# Redesigning a nanobody against a cupin domain

The starting design is a nanobody with no settled place on its target: modelling cannot say with confidence how the two sit together. The target is a cupin type-2 domain-containing protein from Coriobacteriia, or possibly one domain of it. Every structure and binding outcome here is computed, and none has been checked by experiment.

Target: MMIDFSSVEAVSHTNFKGGTGSVTMQAVDDGSVRVMRATLHPHSSLGLHRHMGDAEVAYVLSGTGRIIDDGIERPLTPGALTYCPNGKEHQIVNDGDEDLVVLAVIPRLSDEHPAE

Starting nanobody: QVQLVESGGGLVQAGDSLRLSCAASGRTEGLFLMGWFRQAPGKERERVASILPFTDKTDYADSVKGRFTISRDNAKRTLYLQMNTLKPEDTAVYYCAAKDVFDEDYWGQGTQVTVSS

The predicted pose of the binder on its target:
Amino acid sequence: MMIDFSSVEAVSHTNFKGGTGSVTMQAVDDGSVRVMRATLHPHSSLGLHRHMGDAEVAYVLSGTGRIIDDGIERPLTPGALTYCPNGKEHQIVNDGDEDLVVLAVIPRLSDEHPAE
Amino acid sequence: QVQLVESGGGLVQAGDSLRLSCAASGRTEGLFLMGWFRQAPGKERERVASILPFTDKTDYADSVKGRFTISRDNAKRTLYLQMNTLKPEDTAVYYCAAKDVFDEDYWGQGTQVTVSS
């Protein structure tokens, strides 16, 4: 199947996971993997969070920012790819004046449906 | 925010059918998982049925397979649970639940289903 993000409704959240500013997500989830295009608006961040029962691969489509990966800060530029394994924490930050856009893939490490 | 409101509960006899409805309002476009839970007095809440809006893939507790059907009407923003061949063991408060793409959970207030023998 093909996923066209232009057809996926955008949903915004302020202070997501204790971060700053706002994040907009266009996401689909089949129970096994979540695939999303995430936009960190100017001066926004995803709060520091730990992946539990899943992992995250994020690829920078456009813009710049920083990742804090288990306490180590690294720059994010287009073409950068980050990997946060199960049990590890990370934070993505956009200190700039333009959108930071990433493709994120979040596989679940269990064969069961997500817990409610 | 998302609000969920259940309706359609009531008192029925064993063998009867009943259809529960859950009306969703607010920012419902971001919901990726929806379902029905139930809780009988003195028991832990259990999952009854779930649906993934992206694929319409469904899953059921073993105790209701073949008798209950979850479905949705996206245009009306409504989730349904068709309950056929009801048994006294199905007596519980039934809750509509959903999860959004930010992993926030939403719960309705519940609707009572009572099945007399």

Numbering runs sequentially along each chain, without an antibody scheme. All changes are in the nanobody.

## F32D/E104L

F32 in CDR1 becomes acidic and E104 in CDR3 hydrophobic. Neither has known contacts.

Q: How does F32D/E104L affect predicted binding?

A: It erodes it. The pose remains uncertain, so contacts offer no explanation.

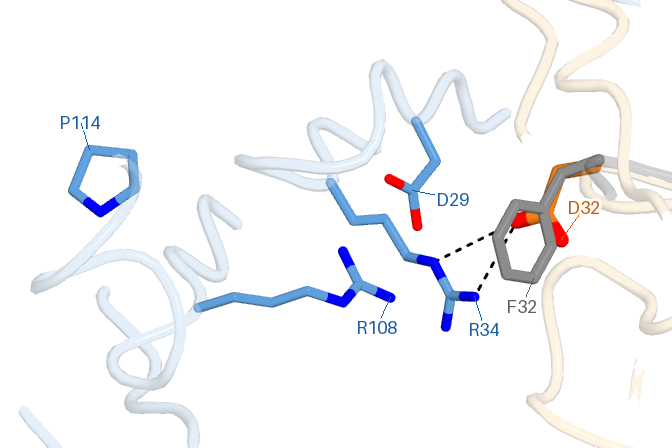
F32D near target D29, R34, R108 and P114, with the old side chain gray, the new one orange and target residues blue. In every panel, a dashed line is a polar contact in that particular model; the discussion ignores those that don't recur across predictions.

## F54H/F102I

Two phenylalanines without established partners are replaced, in CDR2 and CDR3.

Q: Is predicted binding lower or higher after F54H/F102I?

A: Lower. No reliable pose emerges, and the two effects cannot be separated.

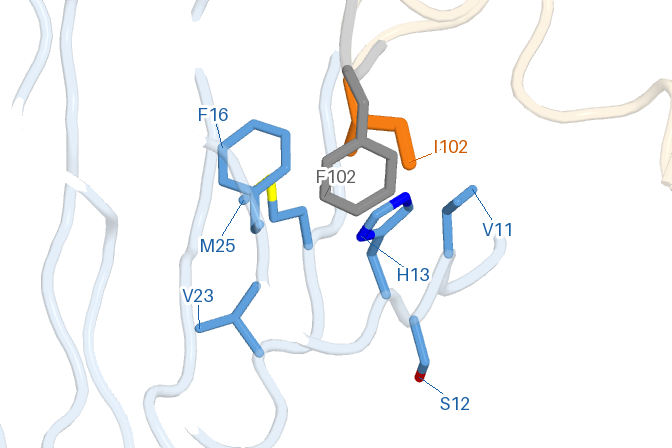
F102I with target V11, H13, F16 and M25.

## L52G/D59L

In CDR2, L52 loses its side chain and D59 its charge. What either touches is unknown.

Q: Where does L52G/D59L stand against the starting design?

A: Behind it in predicted binding, again with no dependable structure to show why.

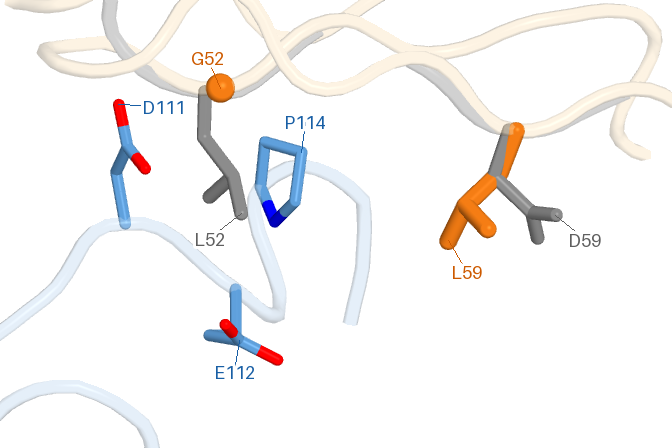
L52G/D59L with target D111, E112 and P114, the old nanobody laid onto the new pose.

## S50L/D103Y

S50 in CDR2 and D103 in CDR3, both without defined contacts, take bulkier side chains.

Q: Would S50L/D103Y be worth keeping?

A: No, predicted binding declines. The nanobody still has no clear placement.

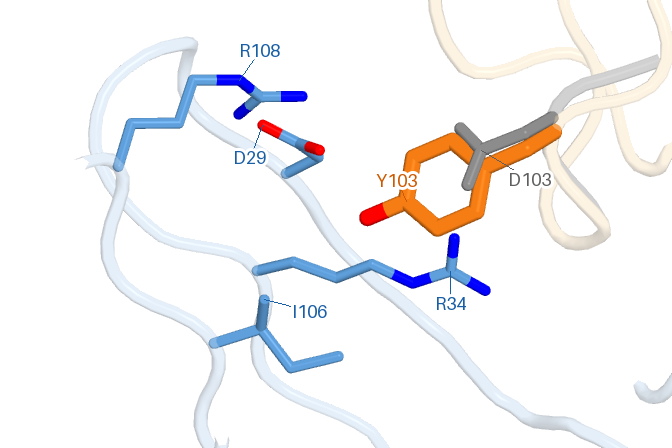
D103Y with target D29, R34, I106 and R108.

## K57Q

This change removes a positive charge from CDR2, at a position with no known partner.

Q: If we make K57Q, do we lose predicted affinity?

A: No, it stays about the same. The pose is still unresolved, and the starting design remains the best so far.

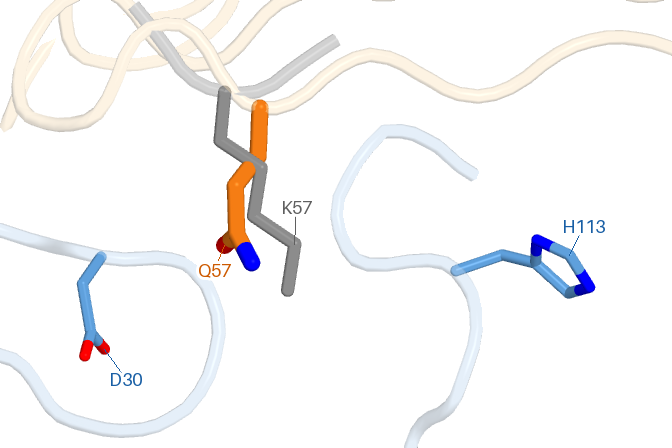
K57Q with target D30 and H113.

## T55I/K99R

T55 in CDR2 becomes hydrophobic, and K99 in CDR3 becomes another basic residue. Neither has an assigned contact.

Q: What does T55I/K99R do to predicted binding?

A: It boosts it, and both changes carry forward. A credible pose now appears, with I55 against target D30 and R99 just brushing target P114 and E116. Extra nonpolar surface or arginine's longer reach might help, but neither is tested alone.

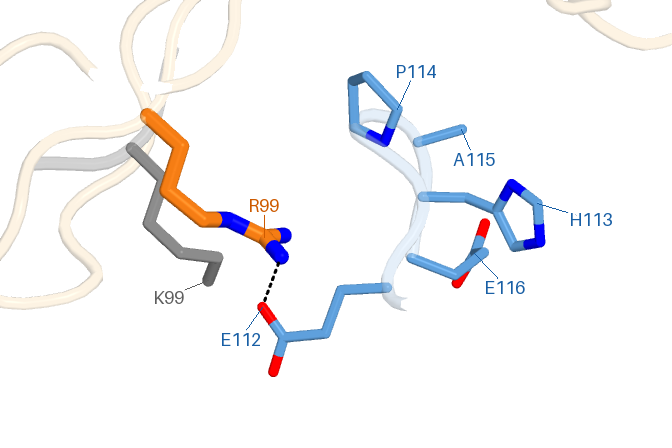
K99R with target residues E112 through E116.

## F54N

F54 in CDR2 now rests on target M1, I3, V28 and D29. Asparagine is smaller and polar.

Q: Does predicted binding fall or rise with F54N?

A: It falls, and the pose becomes uncertain again. This largely hydrophobic patch probably needs a nonpolar partner.

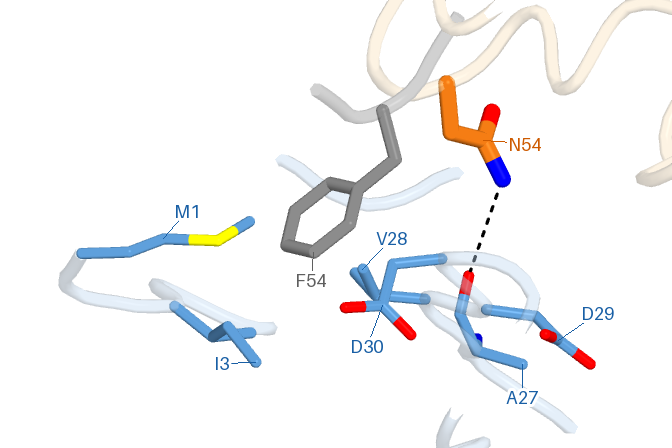
F54N with target M1, I3, V28 and D29.

## V101E/F102V

In CDR3, V101 touches target A27 and makes a backbone hydrogen bond to target R34. F102 covers target V11, S12, H13, F16 and M25.

Q: How does V101E/F102V compare with the best design so far?

A: It trails in predicted binding and has no trustworthy pose. A charge beside target A27 could be costly, as could shrinking the ring to valine.

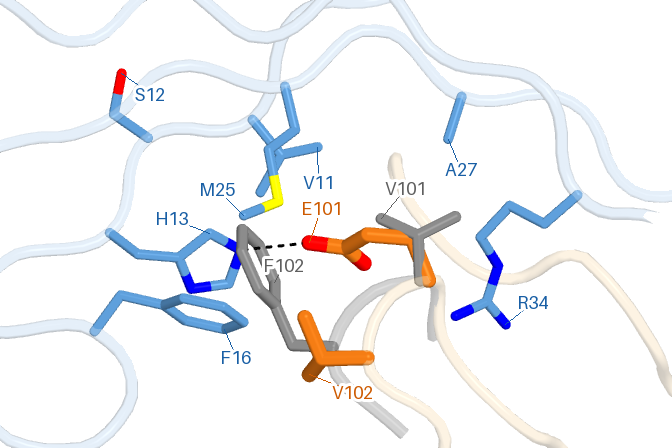
V101E/F102V with target V11, H13, F16, M25, A27 and R34.

## L52Q/F102L

L52 in CDR2 lies against target D30 and G31, while F102 covers the patch around target H13 and M25.

Q: Is L52Q/F102L worth adopting?

A: No, predicted binding drops sharply, and the placement is no longer reliable. Either added polarity at 52 or the missing ring at 102 may be responsible.

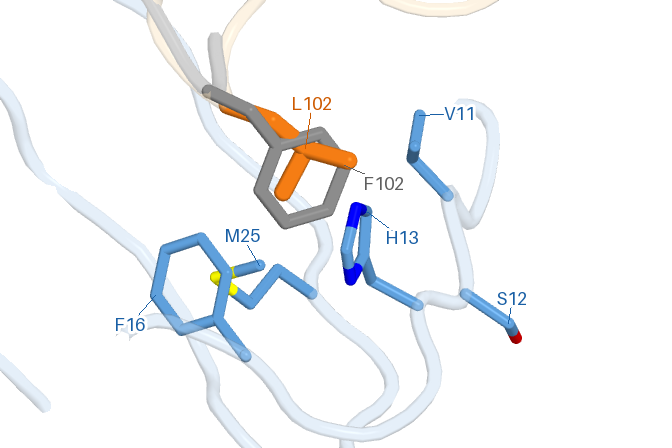
F102L with target V11, S12, H13, F16 and M25.

## F54L

Here F54, still on target M1, I3, V28 and D29, becomes a smaller hydrophobic residue.

Q: Does F54L cost us predicted affinity?

A: No, we gain a great deal, and L54 carries forward. It gives up target I3 but adds D30, while nanobody V101 now also reaches target V28. Leucine seems to supply the nonpolar surface that asparagine lacks, in a shape that seats better than the ring.

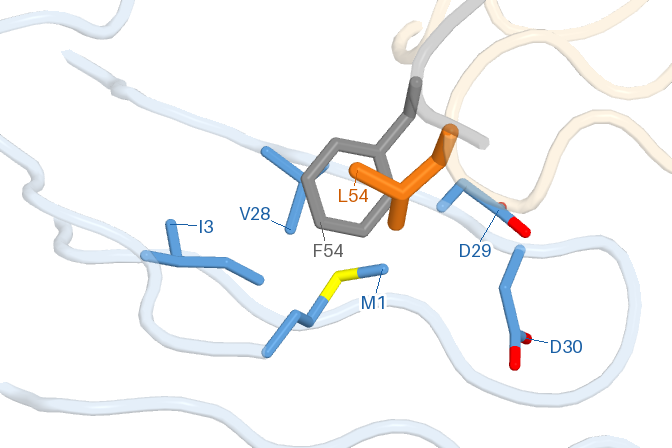
F54L with target M1, I3, V28, D29 and D30.

## V101A/F102Y

V101 now packs against target A27 and V28, and F102 against target V11, H13, F16 and M25.

Q: What effect is V101A/F102Y expected to have on binding?

A: It weakens it. A101 keeps only the backbone bond to target R34. Y102 trades target F16 for A27 and hydrogen bonds to the backbone of M25 and A27. Nanobody E29 also leaves target E9, and L54 leaves target V28. The new bonds apparently cannot repay the lost packing.

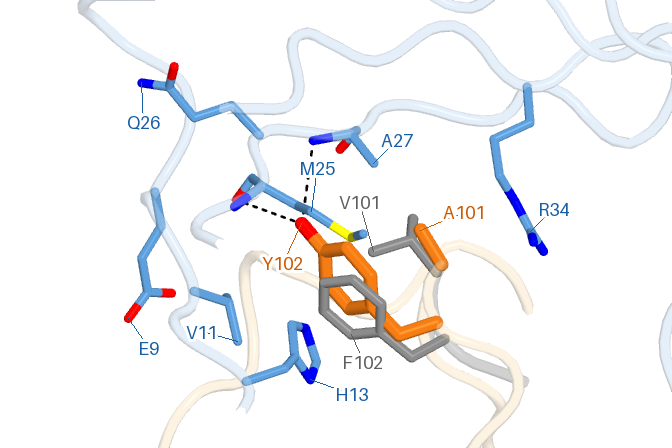
V101A/F102Y with target V11, H13, M25, A27 and R34.

## S50F

S50 in CDR2 has no consistent contact with the target. Phenylalanine reaches much farther.

Q: Is predicted binding lower or higher with S50F?

A: Neither; it is essentially the same, and S50 stays. The ring meets target H113, but an added contact need not mean a better interface.

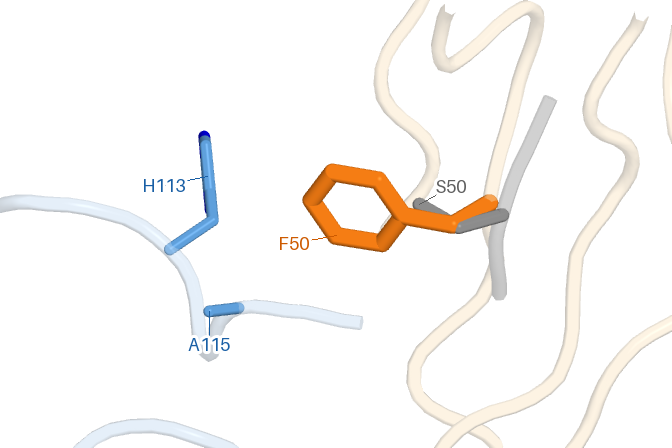
S50F with target H113 and A115.

## L33I/V101T

L33 in CDR1 sits on target P114 and A115. V101, on target A27 and V28, swaps a methyl group for a hydroxyl.

Q: Where does L33I/V101T place relative to the best design so far?

A: Behind it in predicted binding. I33 adds target H113. T101 retains target A27 and the R34 bond but loses V28, and nanobody E29 loses target E9. A polar group may suit the A27/V28 surface poorly, though L33I could contribute too.

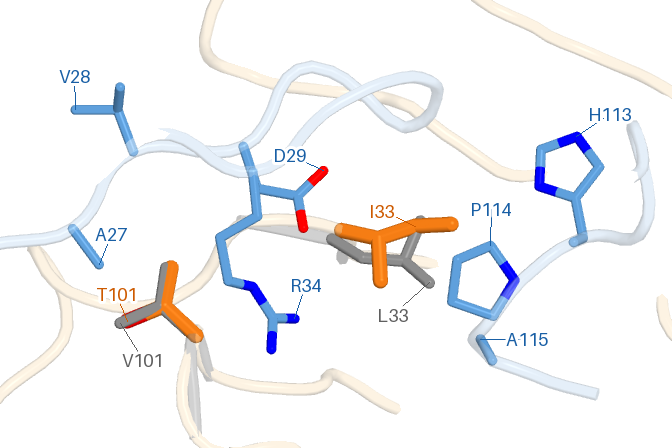
L33I/V101T with target A27, V28, R34 and H113 through A115.

## R99I/F102L

R99 only grazes target P114 and E116, while F102 spans target V11, H13, F16 and M25.

Q: Would R99I/F102L be worth keeping?

A: No, predicted binding declines steeply. I99 packs against target E116, L102 loses target F16, and nanobody V101 slips off target V28. Removing a positive charge near the target's acidic end may hurt, as may losing the broad ring.

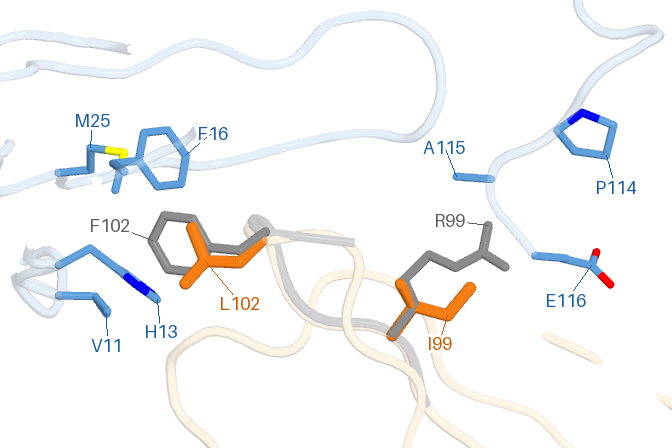
R99I/F102L with target V11, H13, F16, M25, P114 and E116.

## L54H/I55Y

L54 contacts target M1, V28, D29 and D30, and I55 also leans on D30. Both become rings with polar groups.

Q: Do we lose predicted affinity with L54H/I55Y?

A: Yes, a lot, along with any dependable pose. This fits a preference for aliphatic side chains here, without showing which change matters more.

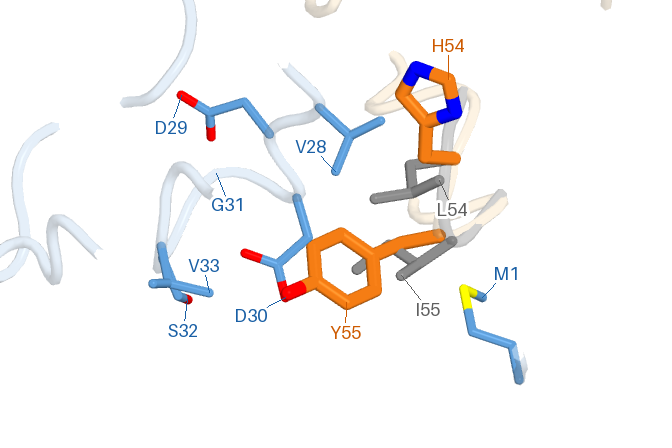
L54H/I55Y with target M1 and V28 through G31, the variant laid onto the earlier design's pose.

## E29V/D103A

Nanobody E29 in CDR1 presses against target E9, bringing like charges together. D103 in CDR3 forms a salt bridge with target R34.

Q: How does E29V/D103A alter predicted binding?

A: It erodes it severely, and the pose becomes unclear. Losing the salt bridge plausibly outweighs any relief from repulsion, although valine may itself fit badly.

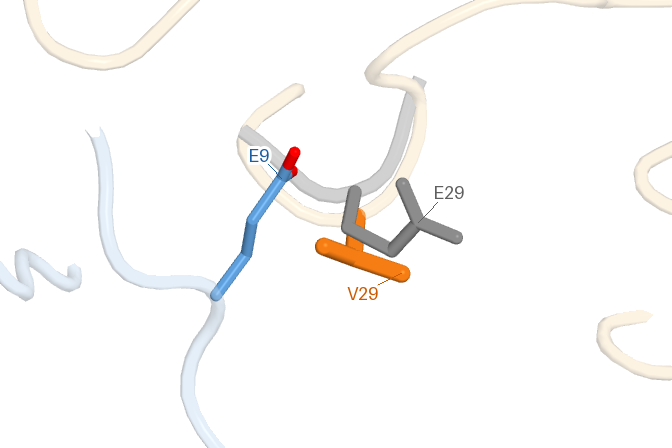
E29V with target E9.

## V101L

V101 packs against target A27 and V28, with its backbone bond to target R34. Leucine adds one carbon.

Q: Is predicted binding lower or higher after V101L?

A: Much lower. L101 keeps target A27 and the bond, but packs against R34 in place of V28, and nanobody F37 loses target E116. Alanine and threonine also miss V28, suggesting that this site needs valine's shape as well as its hydrophobicity.

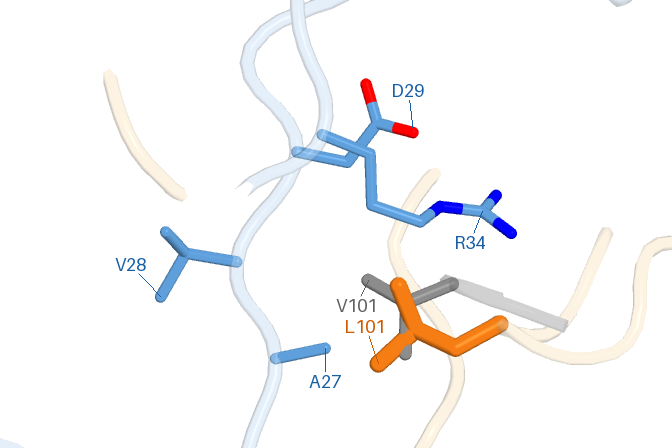
V101L with target A27, V28, D29 and R34.

## E29Q/G30T

In CDR1, E29 sits against the similarly charged target E9, which G30 only skims.

Q: Where does E29Q/G30T stand against the best design so far?

A: Ahead in predicted binding, so both changes stay. Q29 still packs against target E9, without the repulsion, and T30 lightly touches target E9 and V11. Nanobody R27 now packs against both. Charge relief is a likely reason, but the pair shares the credit.

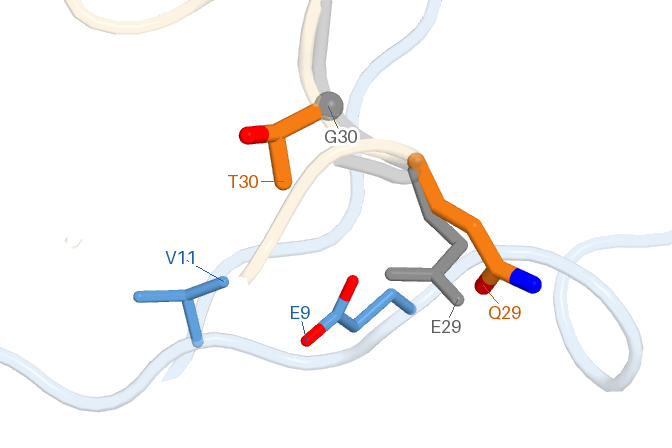
E29Q/G30T with target E9 and V11.

## What this target wants

The best design overall combines E29Q/G30T/F54L/T55I/K99R. It has a confidently modelled interface and far better predicted binding than the start.

Final nanobody: QVQLVESGGGLVQAGDSLRLSCAASGRTQTLFLMGWFRQAPGKERERVASILPLIDKTDYADSVKGRFTISRDNAKRTLYLQMNTLKPEDTAVYYCAARDVFDEDYWGQGTQVTVSS

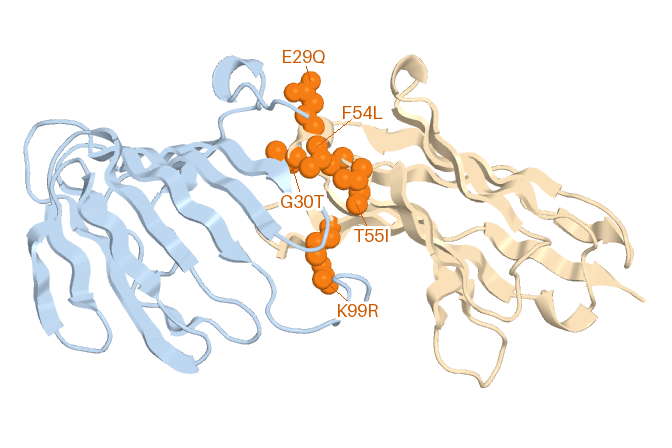
The final complex, with the target pale blue, the nanobody pale orange and changed side chains as orange spheres.

In CDR3, the predictions favor compact, nonpolar V101 on target strand residues A27 and V28, with its backbone bond to target R34. Beside it, F102 covers target V11, H13 and M25, and acidic D103 pairs with target R34. R99 hydrogen bonds to the backbone of target P114. Support for these last three comes only from paired changes.

In CDR2, they favor aliphatic side chains: above all L54, on target M1, V28 and D30, with L52 and I55 against the target loop at D30.

In CDR1, they favor neutral Q29, alongside T30, near target E9, which forms a salt bridge with nanobody R27. F32 rests on target D29 and P114, and L33 on target P114 and A115.

The predictions argue against polar residues at nanobody position 54, a larger, smaller or more polar residue at 101, giving up the phenylalanine at 102 or the acid at 103, and placing a negative charge beside target E9.